Client: My target is a DUF1659 domain-containing protein from Clostridium, possibly just one domain of it. The site includes a helical stretch from D44 to L55, the following loop through D59, and strand residues such as Y16, D18, Q31 and F33.

The target sequence: MAISSIKTSSSVLLTYKDGVNSKGEAIYKNQRFSKIKVVAKDEDVYSIAGAMANLLMNDVTEITREDKSKLIEA

The starting antibody Fv: VH: QVQLQQSGPELVKPGVSVKISCKASGYTFTDYLMYWVKQRPGQGLEWIGWIAPKFGITKYNEKFKGKATLTADTSSSTASMQLSSLTSEDSAVYFCARLKKGRADYWGQGTSVTVSS VL: DIVLTQSPASLAVSLGQRATISCRASESLFYDNKDALNWYQQKPGQPPKLLIYRASTLASGIPARFSGSGSRTDFTLTINPVEADDVATYYCQQGLGFTSTFGSGTKLEIK

The predicted pose of the binder on its target:
């Protein structure tokens, strides 16, 4: 029995700092953008994230690509 | 020099659709979002939504969902807005504007849409 | 949605005097040590022009007689001295998060 993975969706997350807690530790938030084509190259996803960062006055600290996959029996 | 050149005025009948274009030059089109803004005669500014030109990722003001559809063509550096099922309430000047770090720093000249019976 | 309330709706100011325009936000616009509040000038028949961003930063090419102040929910645009070229409608705008709103506008006239 062989199990394979089929990528079904892709999204990008922008992580940004949103202040500090009462202990002085940084608080981070994510903004998710769905509807990235699963075949999109990471370079293109990064370019989109750069454009999307203009929604924020503050710098994005991390850009994350998320891919969701279905596991199936081949 | 950054420029946003919008298509010309539209005079249309109720119930049809219209497409307004906004051609960008003087910067890398895919590096920024494009805002769309409505202004009725003698009235204030209303934010319609924005588009990220690569892959056409959009966000809409809830008021304009189903009314406005934002698209972009990266090969021609052109953002477009289609307004559907036009009524007299859609008569306005429509602007595109480039979004940079939370602010609209460059604006198109505006496109007047007049919906008449 | 964040509501921006501008006051007054209109004002008339003599040449050389100070004009003060208020914008109040229904929620704090303070975000990572900055305020997400912008000011625009719109003359009749023209698109809006960015005057001030991040509450108090003057945009490129804007005369120093324009200034912005305030923080969180209460913001002020000051024009001092007022010149004839300043006849316009002024809008505040919030750009916090992925949505945006504009204030209702304040018309400035010379009396």
């Amino acid at each position: 029995m062989a199990i394979s993975s089929i990528k079904t969706s892709s999204s990008v997350l922008l992580t940004y700092k949103d202040g500090v807690n009462s202990k002085g530790e940084a608080i981070y938030k994510n903004q998710r953008f769905s509807k990235i084509k699963v075949v999109a190259k990471d370079e293109d996803v990064y370019s989109i994230a750069g454009a999307m960062a203009n929604l924020l006055m503050n710098d994005v600290t991390e850009i994350t690509r998320e891919d969701k996959s279905k596991l199936i029996e081949a | 020099q950054v420029q946003l050149q919008q298509s010309g005025p539209e005079l249309v009948k109720p119930g049809v659709s219209v497409k307004i274009s906004c051609k960008a030059s003087g910067y890398t089109f895919t590096d920024y979002l494009m805002y769309w803004v409505k202004q009725r005669p003698g009235q204030g500014l209303e934010w319609i939504g924005w588009i990220a030109p690569k892959f056409g990722i959009t966000k809409y003001n809830e008021k304009f969902k189903g009314k406005a559809t934002l698209t972009a063509d990266t090969s021609s550096s052109t953002a477009s807005m289609q307004l559907s099922s036009l009524t007299s309430e859609d008569s306005a000047v429509y602007f595109c504007a480039r979004l940079k770090k939370g602010r609209a720093d460059y604006w198109g000249q505006g496109t007047s849409v007049t919906v008449s019976s | 949605d964040i509501v921006l309330t501008q006051s007054p709706a209109s004002l008339a100011v003599s040449l050389g005097q100070r004009a003060t325009i208020s914008c109040r936000a229904s929620e704090s616009l303070f975000y990572d040590n900055k305020d997400a509040l912008n000011w625009y000038q719109q003359k009749p028949g023209q698109p809006p022009k960015l005057l001030i961003y991040r509450a108090s930063t003057l945009a490129s090419g804007i005369p120093a007689r324009f200034s912005g102040s305030g923080s969180r929910t209460d913001f002020t645009l000051t024009i001092n001295p007022v010149e004839a070229d300043d006849v316009a409608t002024y809008y505040c705008q919030q750009g916090l998060g992925f949505t945006s709103t504009f204030g209702s506008g304040t018309k400035l006239e010379i009396k």

Consultant: Every structure and binding effect here is computed; none is measured. Numbering runs sequentially along each chain, not by an antibody scheme. Binder residues carry HC or LC for heavy or light chain, and unprefixed residues are the target's. Each variant is compared with the reference, the best design so far.

Client: Is HC K54→R good or bad for binding?

Consultant: Bad, by prediction. In CDR-H2, HC K54 lies against I48 and forms a salt bridge with D44. Arginine keeps the charge, but the variant has no reliable pose, so perhaps its broader tip fits poorly. The starting design remains the reference.

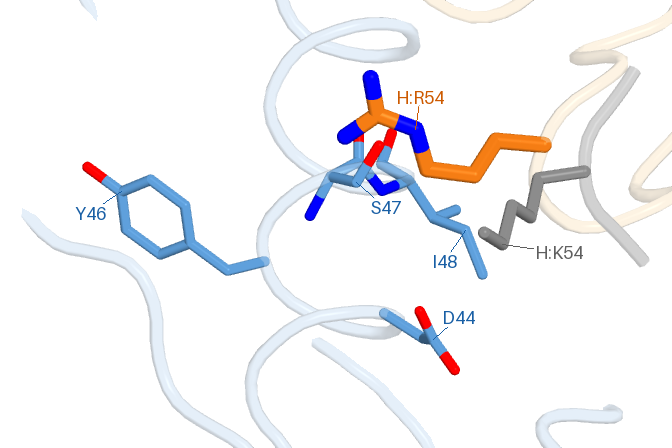
HC K54→R laid onto the earlier pose near D44 and I48, with the old side chain gray, the new one orange and target residues blue. In every panel, a dashed line is a polar contact in that particular model; the description keeps to bonds found in a majority of the models.

Client: Suppose HC Y32→F and HC I57→K are present. Does the binder become poorer?

Consultant: No, it is predicted to be about as good, and neither is kept. HC Y32 rests on N54 and HC I57 on M52. The mutations remove a hydroxyl and add a charge, but the pose is too uncertain to show how they are accommodated.

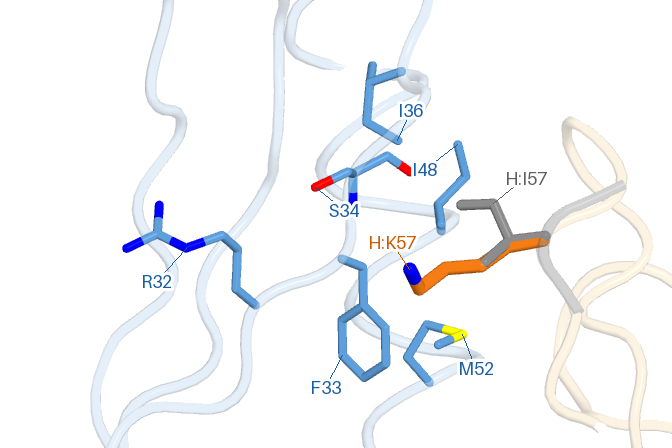
HC I57→K laid onto the earlier pose near F33, I48 and M52.

Client: Does HC W50→F favour binding or disfavour it?

Consultant: It disfavours it in the model and is dropped. HC W50 covers a hydrophobic patch of F33, M52 and L55. No dependable pose emerges, but the smaller ring plausibly covers less of it.

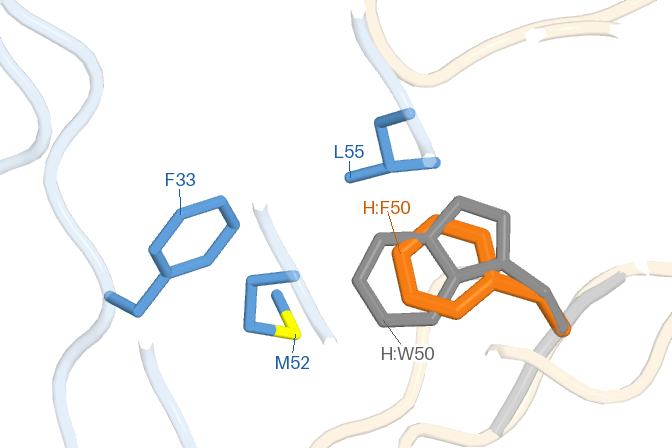
HC W50→F laid onto the earlier pose near F33, M52 and L55.

Client: In the model, do HC T30→S and HC K101→G tighten or loosen the complex?

Consultant: They loosen the modelled complex, so both are discarded. HC T30 only grazes S47 and A51, whereas HC K101 in CDR-H3 hydrogen-bonds to N54 through its backbone and pairs with D59. Glycine gives up that salt bridge and adds flexibility, a likely cause, though the pose is unresolved and neither mutation is isolated.

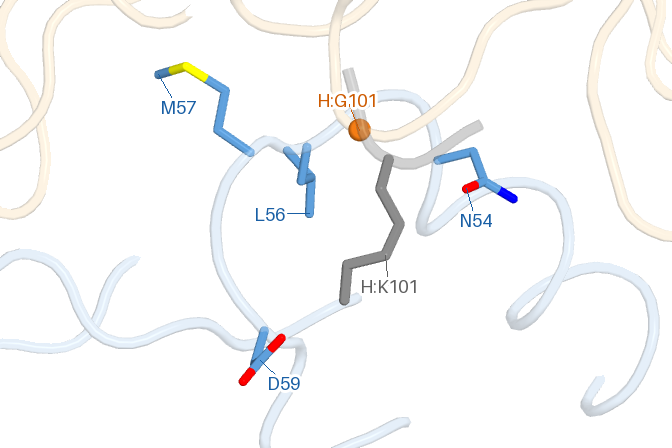
HC K101→G near N54 and D59.

Client: What would you expect from HC A52→V with HC F55→G?

Consultant: Expect much stronger binding, probably; this becomes the reference. In CDR-H2, valine keeps alanine's contact with M52, while glycine trades the ring's contacts with A40, D44 and I48 for a faint touch on I48. Elsewhere, LC Y31 gains a hydrogen bond to Q31 and LC D32 one to Y16, while HC L33 and HC W50 leave M52. Removing the ring may let the binder settle differently, but the credit belongs to the pair.

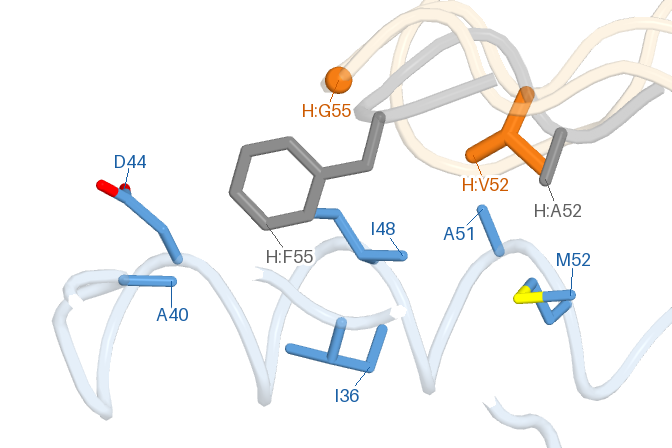
HC F55→G and HC A52→V near D44, I48 and M52.

Client: Good or bad for binding: LC G97→K?

Consultant: Bad, as computed, so glycine stays. This CDR-L3 residue hardly reaches L55. Lysine lies against Q31 and some contacts form elsewhere, but the heavy chain loses contacts with A51, M52 and N54. The long side chain may be nudging the binder off the helix.

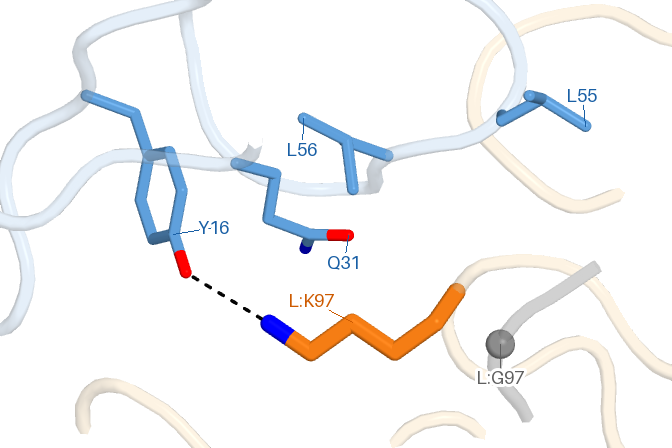
LC G97→K near Q31 and L55.

Client: Suppose we make HC L33→F and LC G97→E. Is it a poorer binder?

Consultant: Yes, far poorer by prediction, and we keep neither. HC L33 in CDR-H1 sits against A51 and L55, where a ring may be too bulky. Glutamate also puts a charge near L55. With no trustworthy pose, either could be responsible.

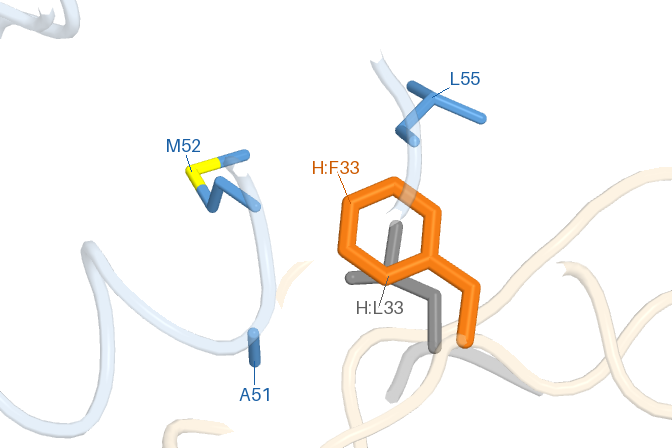
HC L33→F near A51, M52 and L55.

Client: Do HC K54→N and LC Y31→L favour binding or disfavour it?

Consultant: Neither, the model suggests, so the reference stands. Asparagine gives up the D44 salt bridge but hydrogen-bonds to S47 and still meets I48. Leucine loses tyrosine's hydrogen bond to Q31 and just brushes M57. Apparently neither lost interaction is indispensable.

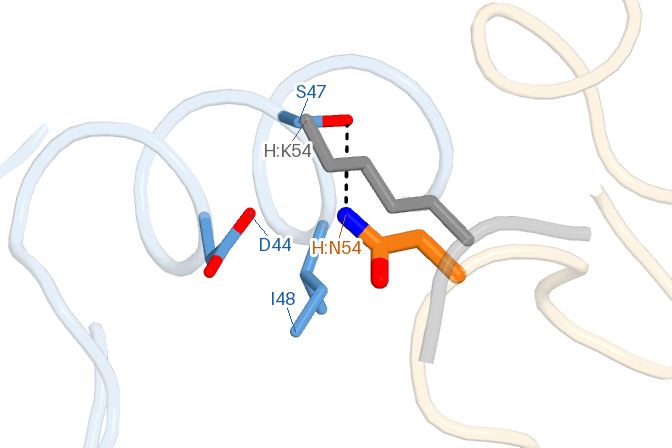
HC K54→N near D44, S47 and I48.

Client: Do HC G102→F and LC N33→H tighten or loosen the modelled complex?

Consultant: They loosen it in the model and are not retained. Phenylalanine preserves glycine's backbone hydrogen bond with N54 and adds contact with M57. However, histidine loses the backbone hydrogen bond between LC N33 and D18, and HC Y32 leaves N54. Such losses may outweigh the gain.

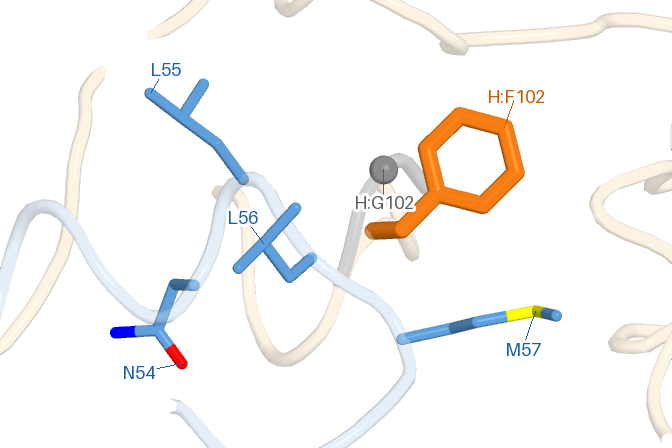
HC G102→F near N54 and M57.

Client: What would you expect from HC G102→L alone?

Consultant: Expect stronger binding, probably, making this the new reference. Leucine keeps the backbone bond with N54 and nestles against L55 and M57, hydrophobic surface that glycine cannot cover. That likely explains the gain, even though HC L99 draws back from N54 and L55. LC N33 also gains a hydrogen bond to D18.

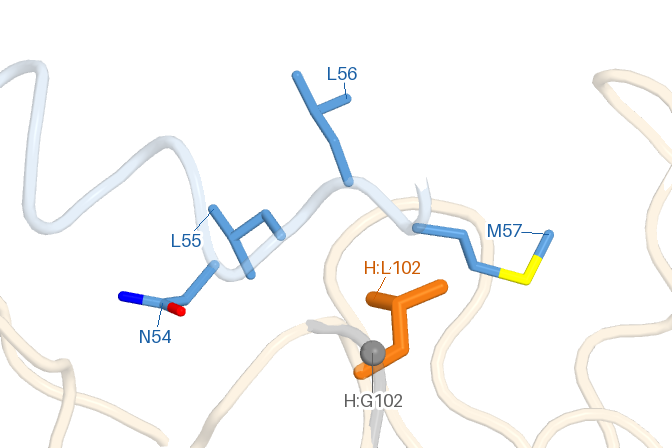
HC G102→L near N54, L55 and M57.

Client: Good or bad: HC L99→M with LC A36→D?

Consultant: Very bad for predicted binding, so both go. Methionine reaches L55, which HC L99 only skims. Aspartate meets M57 as LC A36 does, while HC K101 loses its contact there. Pressing a charge against methionine is the likelier problem, though the pair cannot prove it.

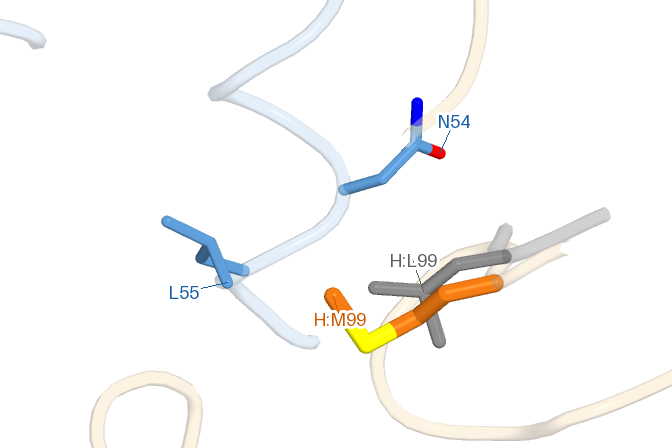
HC L99→M near N54 and L55.

Client: Suppose HC L102→T and LC D35→N are present. Does binding suffer?

Consultant: No, it is modelled as about equal, and the reference is unchanged. Threonine retains the N54 backbone bond and M57 contact, exchanging L55 for L56. LC position 35 scarcely touches M57 either way. A smaller branched side chain seems adequate at HC position 102.

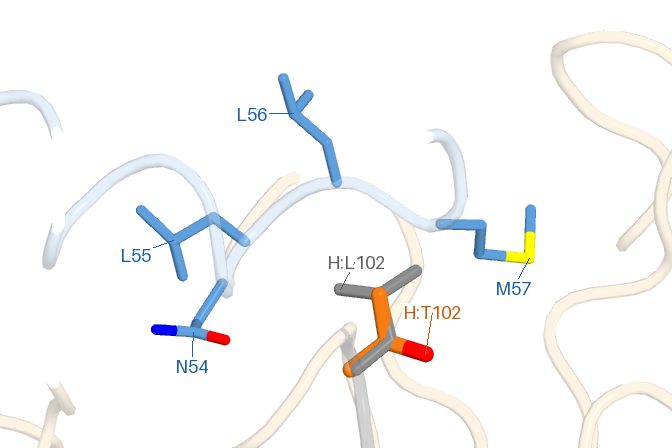
HC L102→T near N54, L55, L56 and M57.

Client: Do HC L33→A and LC K34→V favour or disfavour binding?

Consultant: They strongly disfavour it in the predictions and are left out. Alanine shortens the side chain facing A51 and L55. Valine cannot make the hydrogen bond to N58 that LC K34 offers while lying along M57. Either loss could matter, and no convincing pose is available.

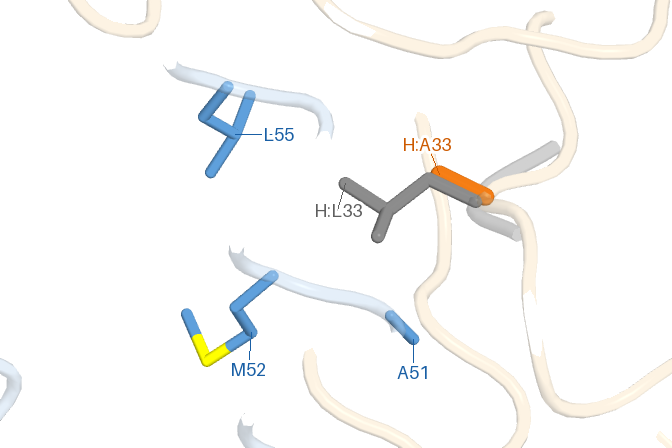
HC L33→A laid onto the earlier pose near A51 and L55.

Client: In the model, do HC L33→Y and LC D32→N tighten or loosen the complex?

Consultant: They loosen the computed complex greatly, so neither is adopted. LC D32 in CDR-L1 hydrogen-bonds to Y16 but sits near the like-charged D18. Asparagine could ease that repulsion, while tyrosine may crowd A51 and L55. The pose is unreliable, so the effects cannot be separated.

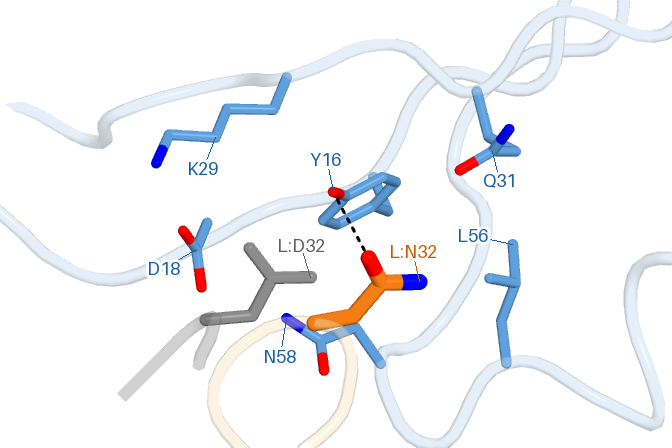
LC D32→N near Y16, D18 and K29.

Client: What would you expect from LC Y31→K with LC F98→E?

Consultant: Expect stronger binding, probably, and both enter the reference. LC Y31 by now only brushes M57, and lysine lightly touches M57 and Q31. In CDR-L3, glutamate keeps the ring's contact with F33 but loses Q31 and L55, while HC I57 gains K35. These contacts do not readily explain the improvement.

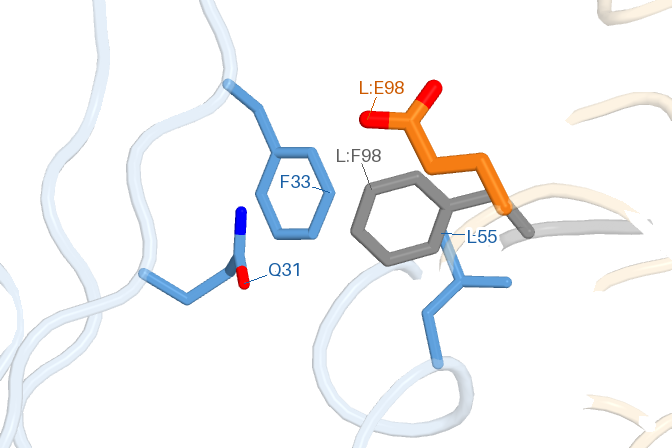
LC F98→E near Q31, F33 and L55.

Client: Good or bad: HC L33→Y with HC K101→H?

Consultant: Very bad, by prediction, so the reference holds. Tyrosine again puts a ring by A51 and L55, and histidine, shorter and mostly neutral, is a poor substitute in the D59 salt bridge. Both are plausible causes, without a firm pose to check.

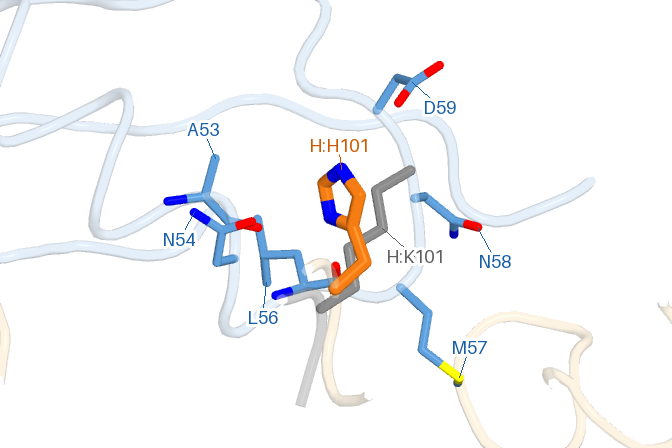
HC K101→H near N54 and D59.

Client: Suppose we introduce HC L102→F and LC K31→S. Is the binder poorer?

Consultant: Yes, poorer in the model, and neither is carried forward. Phenylalanine keeps N54 and M57 but loses L55. Serine replaces lysine's faint contacts with hydrogen bonds to D18 and N58, yet LC D32 lets go of Y16. The ring may fit less well than leucine, or the light-chain rearrangement may be costly.

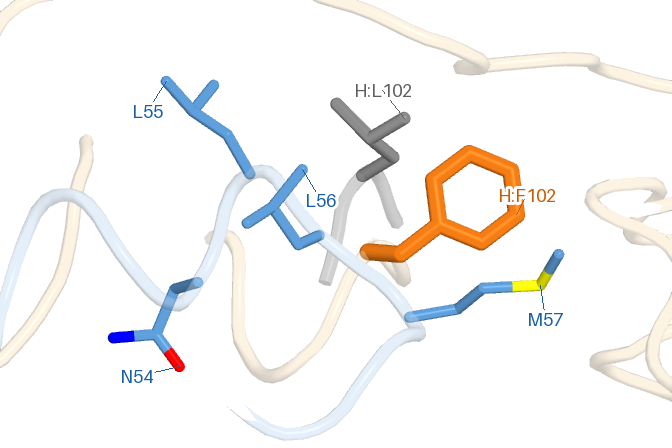
HC L102→F near N54, L55 and M57.

Client: Does HC D31→E favour binding or disfavour it?

Consultant: Neither, it seems from the prediction, so aspartate stays. Both residues hydrogen-bond to N54 through their backbone, which probably makes the extra side-chain length unimportant.

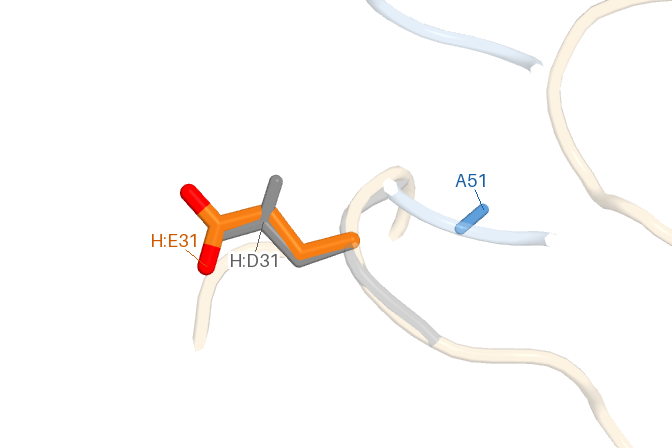
HC D31→E near A51.

Client: Which design comes out best overall?

Consultant: The one carrying HC A52→V, HC F55→G, HC G102→L, LC Y31→K and LC F98→E. Its predicted binding is far better than the starting design's, and its interface is confidently modelled.

Its sequence: VH: QVQLQQSGPELVKPGVSVKISCKASGYTFTDYLMYWVKQRPGQGLEWIGWIVPKGGITKYNEKFKGKATLTADTSSSTASMQLSSLTSEDSAVYFCARLKKLRADYWGQGTSVTVSS VL: DIVLTQSPASLAVSLGQRATISCRASESLFKDNKDALNWYQQKPGQPPKLLIYRASTLASGIPARFSGSGSRTDFTLTINPVEADDVATYYCQQGLGETSTFGSGTKLEIK

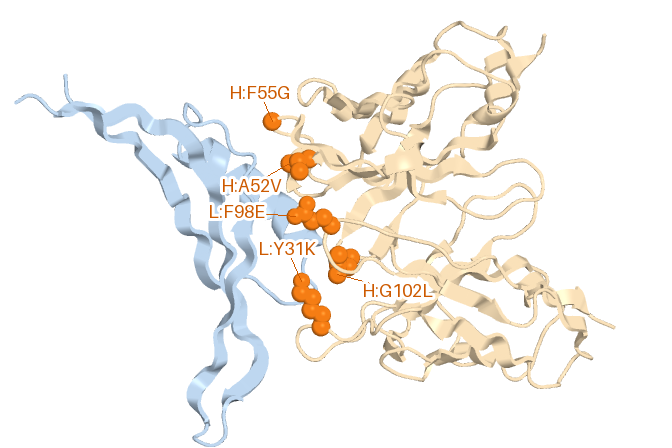
The whole final complex, with the target pale blue, the binder pale orange and side chains that differ from the start as orange spheres.

Client: So what does this target want from a binder?

Consultant: The predictions favour hydrophobic side chains of the right size over A51, M52, L55 and M57: HC L33, HC W50, HC V52 paired with HC G55, and leucine, or perhaps threonine, at HC position 102. Around that core, HC D31, HC K101 and HC L102 hold N54 through backbone hydrogen bonds. HC K101 pairs with D59, LC K34 bonds to N58, and LC D32 meets Y16 and K29. The edges seem more forgiving: HC position 54 can apparently be lysine or asparagine, and LC K31 with LC E98 is preferred to the original aromatics.

The predictions argue against arginine at HC position 54, a smaller ring at HC W50, and lysine at LC G97. They also discourage replacing HC L33 or HC K101, putting a ring at HC position 102, or placing a charge at LC A36, though those warnings all come from paired mutations.